# Mutating a helical minibinder against a FlgD/Vpr Ig-like domain

The starting design was a 68-residue minibinder with three helices, set against the strands and an adjoining loop of its target, a FlgD/Vpr Ig-like domain-containing protein from a Poribacteria bacterium. None of these binders was made or tested; all structures and binding effects are predictions.

Target sequence: MQRAFTIKEIEYNQIPEGSRLLANYPNPFNPETWIPFEIDYQSEVVITIYDISGKPVRTIDIGFQHAGLYTSRTRAVYWDGKSDLGEQVASGIYFYSISAENSKSPFSATRRMVILK

Starting design: HNEKEREKERMKKKMKEMFSDDLEDLVEEKEEEQGGKLSDEEIDELYDEFLEKYPGVFKAVLEEYDNQ

Folding the sequences together gives this model.
């Protein structure tokens, strides 16, 4: 049985020309933010959040992800402002880094964000 | 001392590779505040300030990158 794809299904399968780590929103934030990204090839994706000294405070492993756009609130990485220990982190500057591991076009990037409480 | 300057340039190049989108946003932010384009010297100075301000972050991200 064949089925017609809707315009929305076609848009959900869109593959970007290249991988990117995008600006979190909102920024500044309190207490939560969404971290959007785009990947051009299926990847194992991990987001690591560092404080300004370079100490990792949170690791968010979202596992295997298909190539695509991860920009909407339902697809972007959610961070509630809590450390791996479940404690709210202090106000200040933090960095988030993406690792998208794959056999074709591995990708990593890092961006700054601000929490204001 | 020339060796210190050469090491600084190597780190700046690595920083540009690893933080390219964030650095582009910083430049755009500064251009918006000033109401005009930054010169190459102003951009280079901004990168110098970034590297000096967050050496621990750069080290942590670089170590992760080198393990790939």
């Amino acid at each position: 049985m064949q089925r017609a794809f809707t315009i929305k299904e076609i848009e959900y399968n869109q593959i970007p020309e290249g991988s990117r780590l995008l600006a979190n929103y909102p920024n500044p934030f309190n207490p939560e933010t969404w971290i959007p990204f785009e990947i051009d090839y299926q990847s194992e994706v991990v987001i690591t959040i560092y404080d300004i000294s370079g100490k990792p405070v949170r690791t968010i492993d979202i596992g295997f992800q298909h190539a695509g756009l991860y920009t909407s609130r339902t697809r972007a990485v959610y961070w509630d402002g809590k450390s791996d220990l479940g404690e709210q982190v202090a106000s200040g500057i933090y960095f988030y880094s993406i690792s998208a591991e794959n056999s074709k076009s591995p990708f990593s990037a890092t961006r700054r964000m601000v929490i204001l409480k | 001392h020339n060796e210190k300057e050469r090491e600084k340039e190597r780190m700046k190049k690595k920083m540009k590779e690893m933080f390219s989108d964030d650095l582009e946003d910083l430049v755009e932010e500064k251009e918006e505040e000033q109401g005009g384009k930054l010169s190459d010297e102003e951009i280079d100075e901004l990168y110098d300030e970034f590297l000096e301000k967050y050496p621990g972050v750069f080290k942590a991200v670089l170590e992760e990158y080198d393990n790939q």

In binder helix 1, Met18 formed a backbone hydrogen bond with target Thr110, and Phe19 lay against target Phe95 and Thr110. Binder Asp22 hydrogen-bonded to the backbone of target Arg112, while Asp25 made a salt bridge with target Arg111.

Binder Tyr54, in a loop, and Val57, in helix 3, covered target Ile52 and Phe95. Farther along the binder, Ala60, Val61 and Glu64 met target Tyr50, and Gln68 reached target Glu101. Each round mutated the best design so far, called the reference.

## Round 1: p.Gly56Pro/p.Tyr65Phe

This pair was predicted to bind worse than the starting design and was dropped. In helix 3, Gly56 had grazed target Ser53 and Gly54, and Tyr65 had grazed target Ser108. The mutant could not be placed reliably, so its contacts offered no explanation.

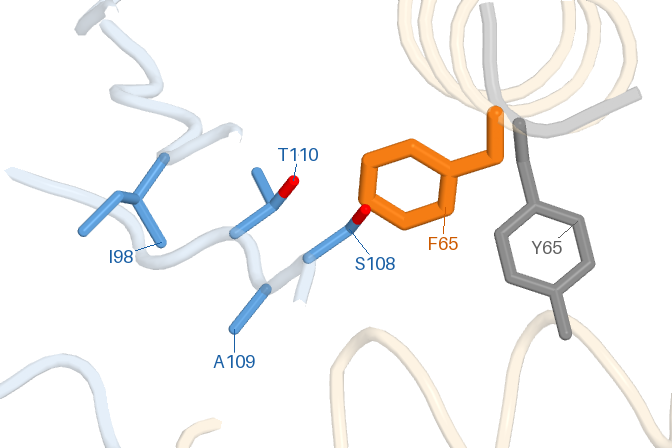
Binder p.Tyr65Phe, with the old side chain in gray, the new in orange, and target Ile98, Ser108, Ala109 and Thr110 in blue. Throughout, dashed lines are the polar contacts of just the one model drawn; the text counts only contacts that most of the models share.

## Round 2: p.Met18Asn/p.Asp21Gly/p.Glu45Lys

The triple mutant was expected to be a far stronger binder and became the reference. Asn18 kept methionine's backbone bond, added hydrogen bonds to target Ser108 and Thr110, and rested against target Ala109. A short amide plausibly suited this hydroxyl-bearing strand, although its effect was not isolated.

Binder Gly21 gave up a faint contact with target Leu21, and position 45 in helix 2 stayed off the interface. Elsewhere, binder Tyr54 gained a hydrogen bond to target Arg112, while binder Lys53 brought a like charge near that arginine.

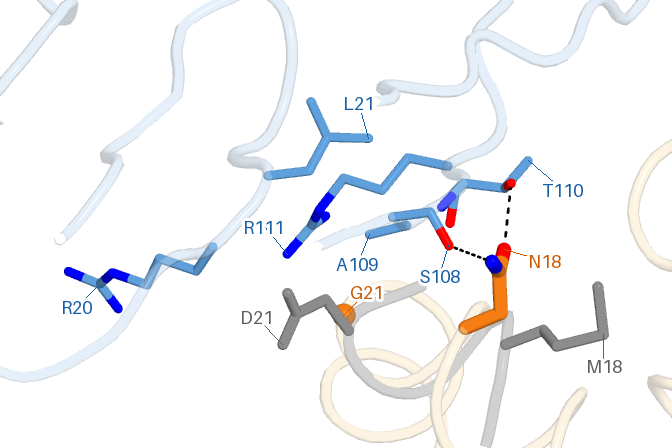
Binder p.Met18Asn/p.Asp21Gly with target Leu21, Ser108, Ala109, Thr110 and Arg111.

## Round 3: p.Asn18Met/p.Lys37Glu

Together these mutations were computed to be unfavorable, and neither was kept. Restoring methionine left position 18 with only its backbone bond to target Thr110. Binder loop position 37 had no lasting contact in either form, making the lost amide the likelier cause.

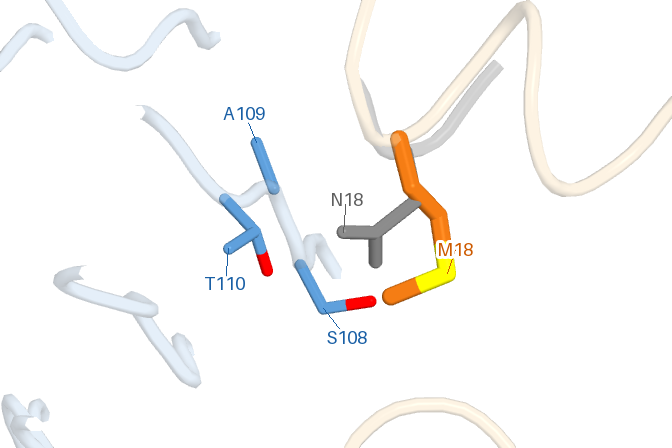
Binder p.Asn18Met beside target Ser108, Ala109 and Thr110.

## Round 4: p.Phe50Arg

Arginine here was predicted to make binding far worse, so the reference stood. Phe50 in helix 2 had lightly touched target Phe95 and Arg112, and the mutant had no dependable pose. Putting a positive charge near the target arginine, or disturbing the binder's own packing, may have been responsible.

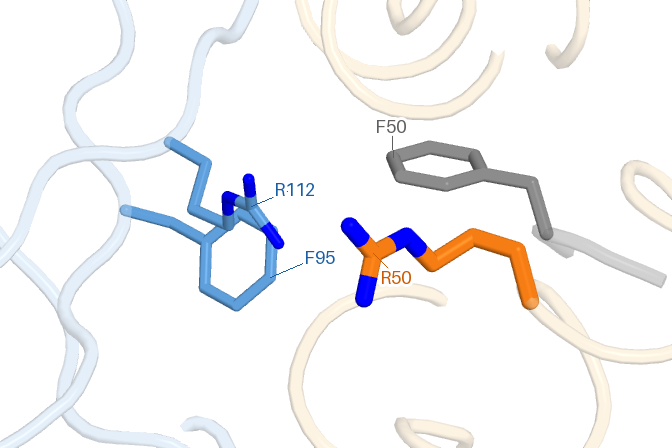
Binder p.Phe50Arg with target Phe95 and Arg112.

## Round 5: p.Lys8Arg

This conservative mutation was computed to be favorable and was carried forward. Neither side chain made steady contact with the target from this site in helix 1, and the charge was unchanged. The contacts did not explain the gain.

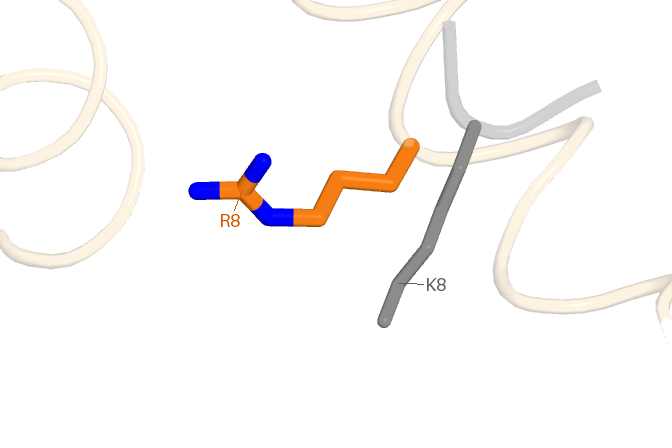
Binder p.Lys8Arg, with the old binder laid onto the new pose and no target residue near enough to draw.

## Round 6: p.Gly56Pro

On its own, the proline was expected to give a weaker binder and was set aside. It pressed against target Ser53, where glycine had only skimmed target Ser53 and Gly54. Proline restricts the backbone and lacks an amide hydrogen, which may have suited this part of helix 3 poorly.

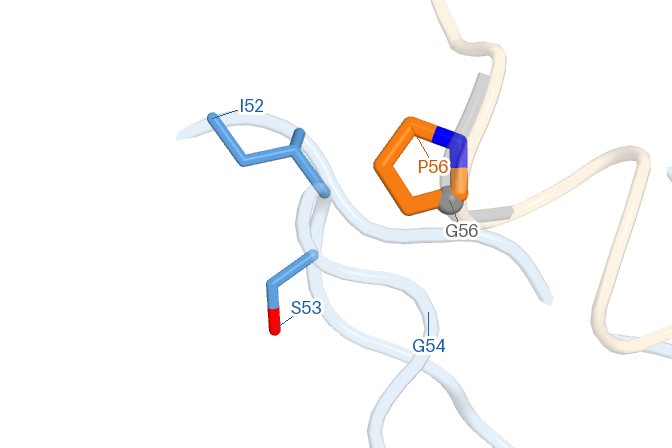
Binder p.Gly56Pro beside target Ile52, Ser53 and Gly54.

## Round 7: p.Asp22Ala/p.Gly56Pro/p.Tyr65Phe

The combination was predicted to bind far worse and was rejected. Ala22 still touched target Arg111 but lacked the carboxylate that had bonded to the backbone of target Arg112. Pro56 and Phe65 leaned on target Ser53 and Ser108, respectively.

Binder Phe50 replaced Phe19 against target Phe95, and binder Glu29 gained a salt bridge with target Arg112. The loss exceeded that from proline alone, implicating one or both of the added mutations.

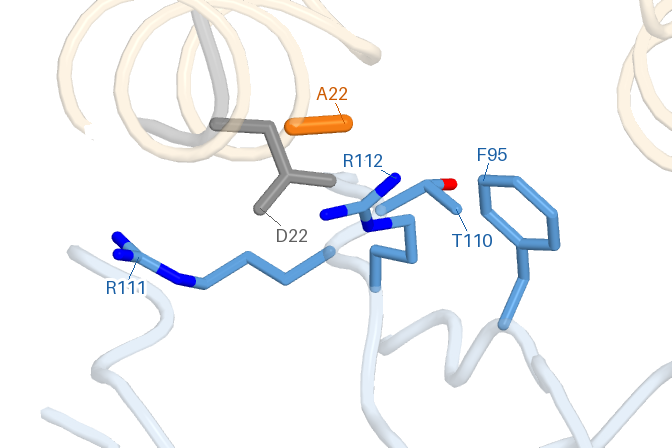
Binder p.Asp22Ala with target Phe95, Thr110, Arg111 and Arg112.

## Round 8: p.Glu9Lys/p.Phe58Ile

Better binding was predicted for this pair, and both entered the reference. Neither position 9 in helix 1 nor position 58 in helix 3 held a target contact before or after. However, binder Tyr54 now reached target Ile93, and binder Val57 gained contact with target Tyr50 and a backbone hydrogen bond to target Ile52. Binder Ala60 left target Tyr50. The benefit may have come from reseating helix 3, but it could not be assigned to either mutation.

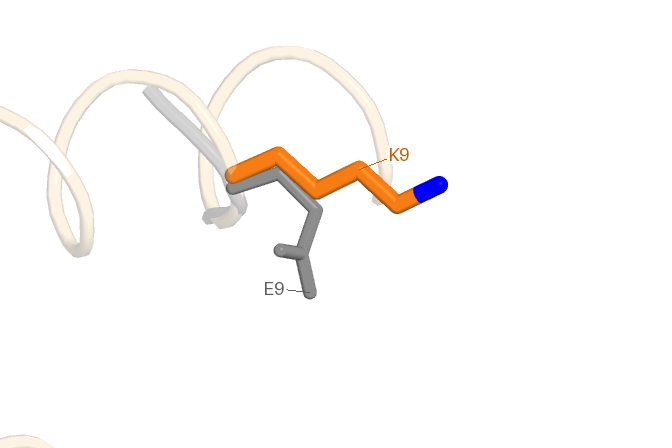
Binder p.Glu9Lys, with no target residue close enough to draw.

## Round 9: p.Glu64His

The histidine variant was expected to be a stronger binder and became the reference. By then Glu64 only brushed target Tyr50, and His64 did the same. Its helix 3 neighbor Tyr65 gained a hydrogen bond to target Ser97, suggesting an indirect benefit.

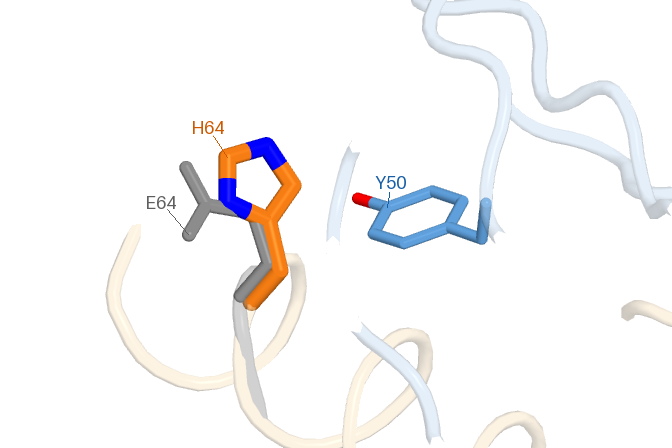
Binder p.Glu64His beside target Tyr50.

## Round 10: p.Asp22Ala/p.Gly56Pro/p.Tyr65Phe

On the updated reference, this trio was computed to be unfavorable and was discarded. Phe65 stayed against target Ser99 and Ser108 but, having no hydroxyl, lost the hydrogen bonds to target Ser97 and the Ile98 backbone. Ala22 again released target Arg112. Pro56 met target Ser53, while binder Val57 lost its backbone bond to target Ile52. Any of these changes could have contributed.

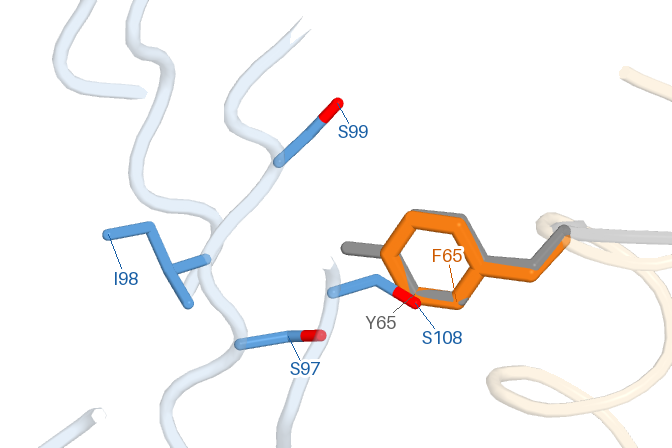
Binder p.Tyr65Phe with target Ser97, Ile98, Ser99 and Ser108.

## Round 11: p.Asn18Val/p.Tyr65Ser

A far weaker binder was expected from these mutations, and the reference was retained. Val18 kept the backbone bond to target Thr110 and contact with target Ala109, but could not replace the amide's hydrogen bonds. Ser65 managed only a glancing contact with target Ser108. Its hydroxyl probably sat on too short a side chain to reach tyrosine's partners.

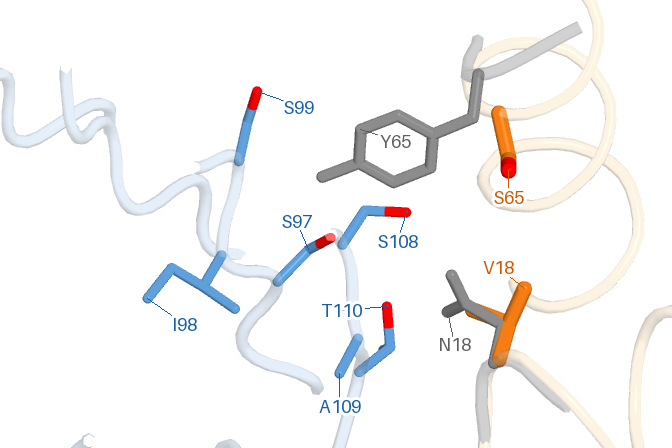
Binder p.Asn18Val/p.Tyr65Ser with target Ser97 to Ser99 and Ser108 to Thr110.

## Round 12: p.Tyr54Asp

This loop mutant was predicted to bind far worse and was dropped. Tyr54 had covered target Ile52, Ile93 and Phe95 while hydrogen-bonding to target Arg112. No trustworthy pose emerged with aspartate, whose small, charged side chain was presumably a poor match for that largely hydrophobic patch.

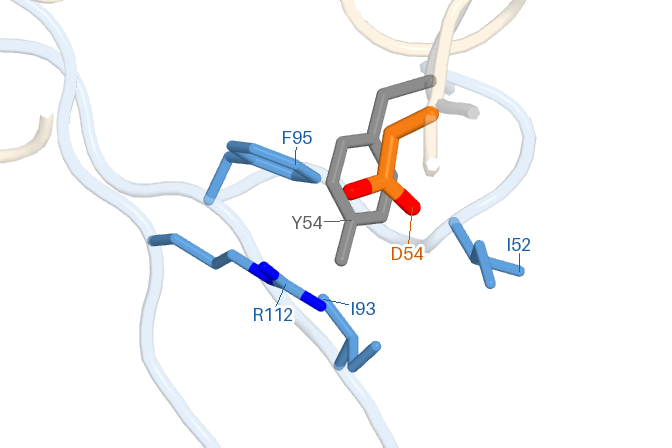
Binder p.Tyr54Asp with target Ile52, Ile93, Phe95 and Arg112.

## Round 13: p.Lys14Tyr/p.Asp22Ala/p.Tyr65Phe

The set was computed to be strongly unfavorable and was not adopted. Position 14 in helix 1 remained off the interface. Ala22 lost its hold on target Arg112, and Phe65 lost the bonds to target Ser97 and Ile98. Binder Tyr54 no longer lay against target Arg112, and binder Val57 parted from target Ile52. A new salt bridge from binder Glu29 to target Arg112 apparently did not compensate.

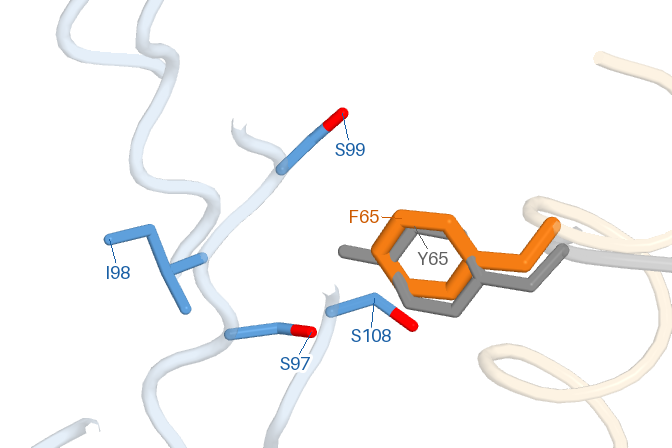
Binder p.Tyr65Phe beside target Ser97, Ile98, Ser99 and Ser108.

## Round 14: p.Glu17Arg

Worse binding was predicted for this charge reversal, so Glu17 stayed. Neither residue engaged the target consistently from helix 1, leaving the loss unexplained by contacts.

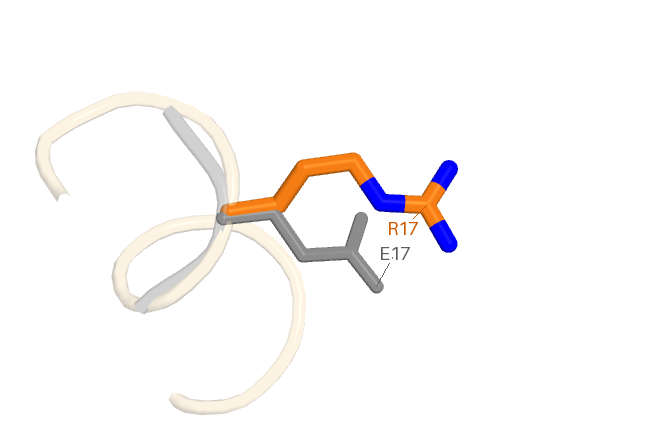
Binder p.Glu17Arg, with no target residue within drawing range.

## Round 15: p.Lys14Tyr/p.Gly56Pro

The double mutant was expected to be a weaker binder and was set aside. Tyr14 found no steady partner, and Pro56 again leaned on target Ser53. Binder Ala60 regained target Tyr50, but binder Phe50 left target Phe95. Target Ile52 lost its contact with binder Tyr54 and its backbone bond to binder Val57, consistent with proline unsettling the fit around the target loop.

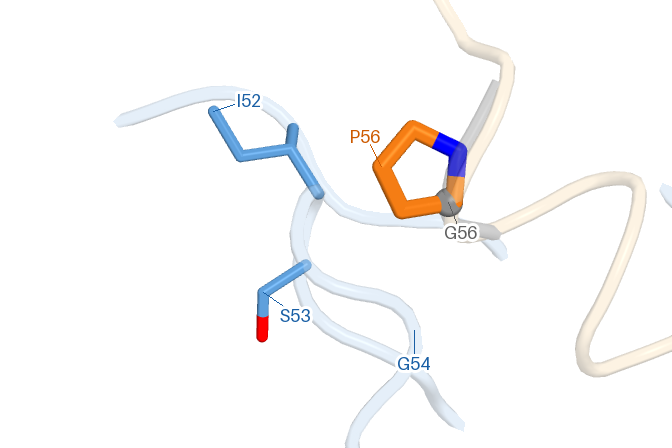
Binder p.Gly56Pro with target Ile52, Ser53 and Gly54.

## Round 16: p.Phe50Glu/p.Val57Thr

These mutations were computed to be highly unfavorable, and neither was retained. Glu50 exchanged contact with target Phe95 for a salt bridge to target Arg112. Thr57 hydrogen-bonded to the backbone of target Asp51 and Ile52 and still touched target Phe95, but lost valine's packing against target Tyr50, Ile52 and Gly54. Binder Tyr54 also released target Ile93 and Arg112. The new polar bonds seemed a poor trade for the nonpolar fit.

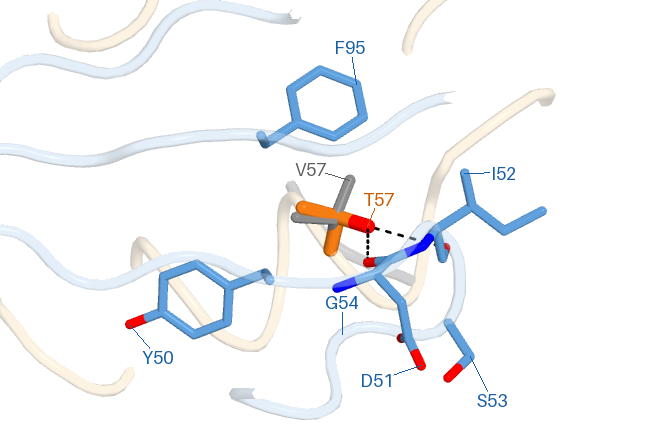
Binder p.Val57Thr with target Tyr50 to Gly54 and Phe95.

## Round 17: p.Val57Leu

The leucine variant was predicted to bind worse, and valine was kept. Leu57 touched the same target residues but lost the backbone bond to target Ile52. Binder Tyr54 stopped resting on target Ile93 and Arg112, and binder Lys53 approached that like-charged arginine. The longer side chain may have held helix 3 off the target loop.

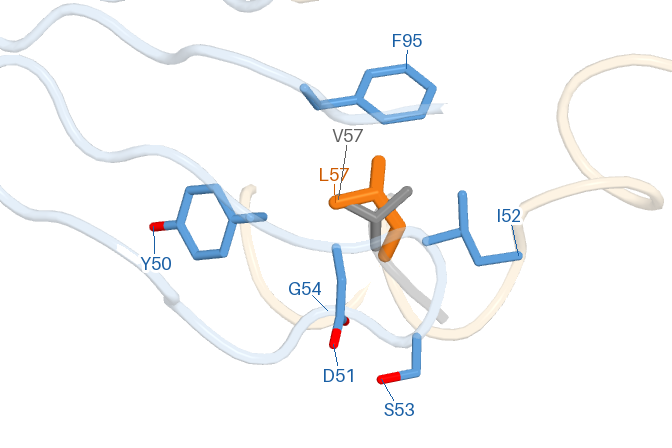
Binder p.Val57Leu beside target Tyr50 to Gly54 and Phe95.

## Round 18: p.Leu46Tyr

This mutation was computed to be roughly neutral, and the reference was unchanged. Neither leucine nor tyrosine made a lasting target contact from this helix 2 position, which fit the lack of effect.

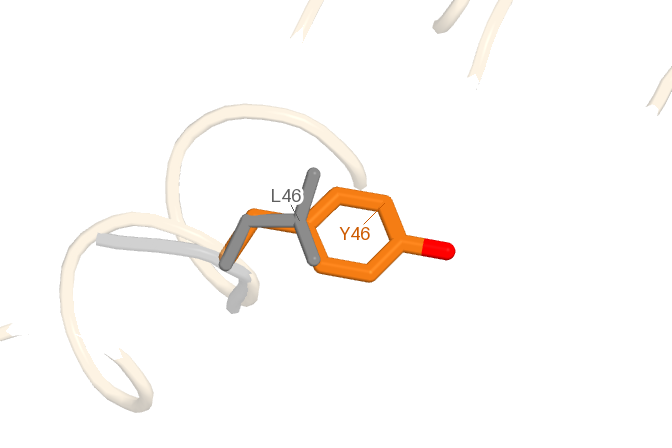
Binder p.Leu46Tyr, with no target residue near enough to show.

## Round 19: p.Asn18Ser

Serine was expected to yield a weaker binder and was not carried forward. It preserved the backbone bond to target Thr110 but lost asparagine's other contacts with target Ser108, Ala109 and Thr110. This single mutation suggested that polarity alone was insufficient, and that the amide's reach and geometry mattered.

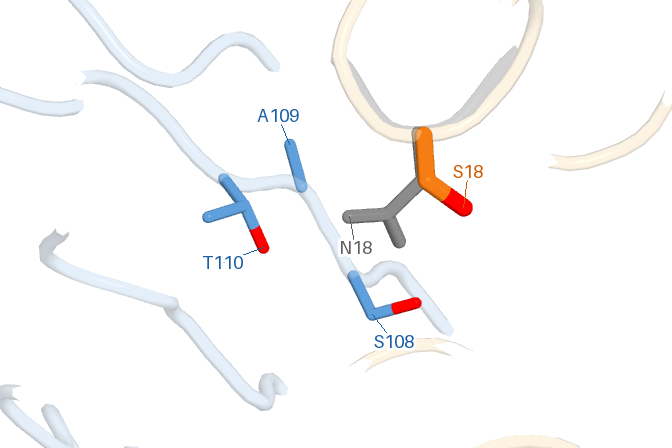
Binder p.Asn18Ser with target Ser108, Ala109 and Thr110.

## Final design: p.Lys8Arg/p.Glu9Lys/p.Met18Asn/p.Asp21Gly/p.Glu45Lys/p.Phe58Ile/p.Glu64His

The best design was the reference established in round 9. It was predicted to bind far better than the start, with a confidently modelled interface.

Final sequence: HNEKERERKRMKKKMKENFSGDLEDLVEEKEEEQGGKLSDEEIDKLYDEFLEKYPGVIKAVLEHYDNQ

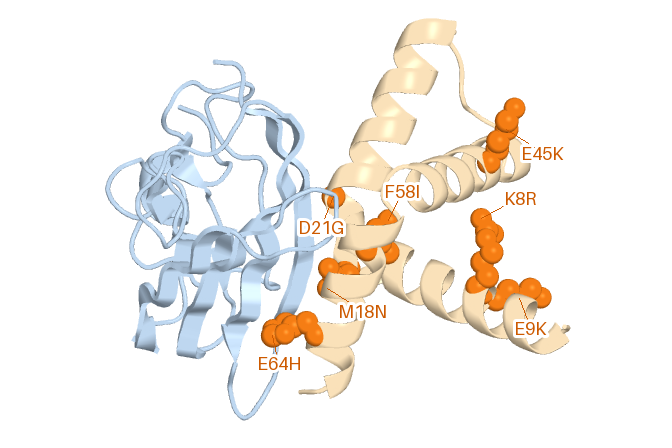
The final complex, with the target in pale blue, the binder in pale orange and side chains that differ from the start as orange spheres.

## What this target wants from a binder

The predictions favored a hydrophobic center around target Phe95, built from binder Phe19, Phe50, Tyr54 and Val57, with Ala60 and Val61 alongside. Aromatic rings appeared to suit positions 50 and 54, while a compact valine at 57 allowed a backbone bond to target Ile52.

Around that center, they favored polar groups with suitable reach. Binder Asn18, bonding to target Ser108 and Thr110, had the clearest support. Binder Asp22 held the backbone of target Arg112, and binder Tyr65 reached target Ser97 and Ile98, though neither was mutated alone. Binder Asp25 paired with target Arg111 but was never varied.

The predictions disfavored proline at binder position 56, leucine at 57, arginine at 17, removal of the hydrogen-bonding groups, and charged replacements for the aromatics at 50 and 54, even in a design that gained a salt bridge.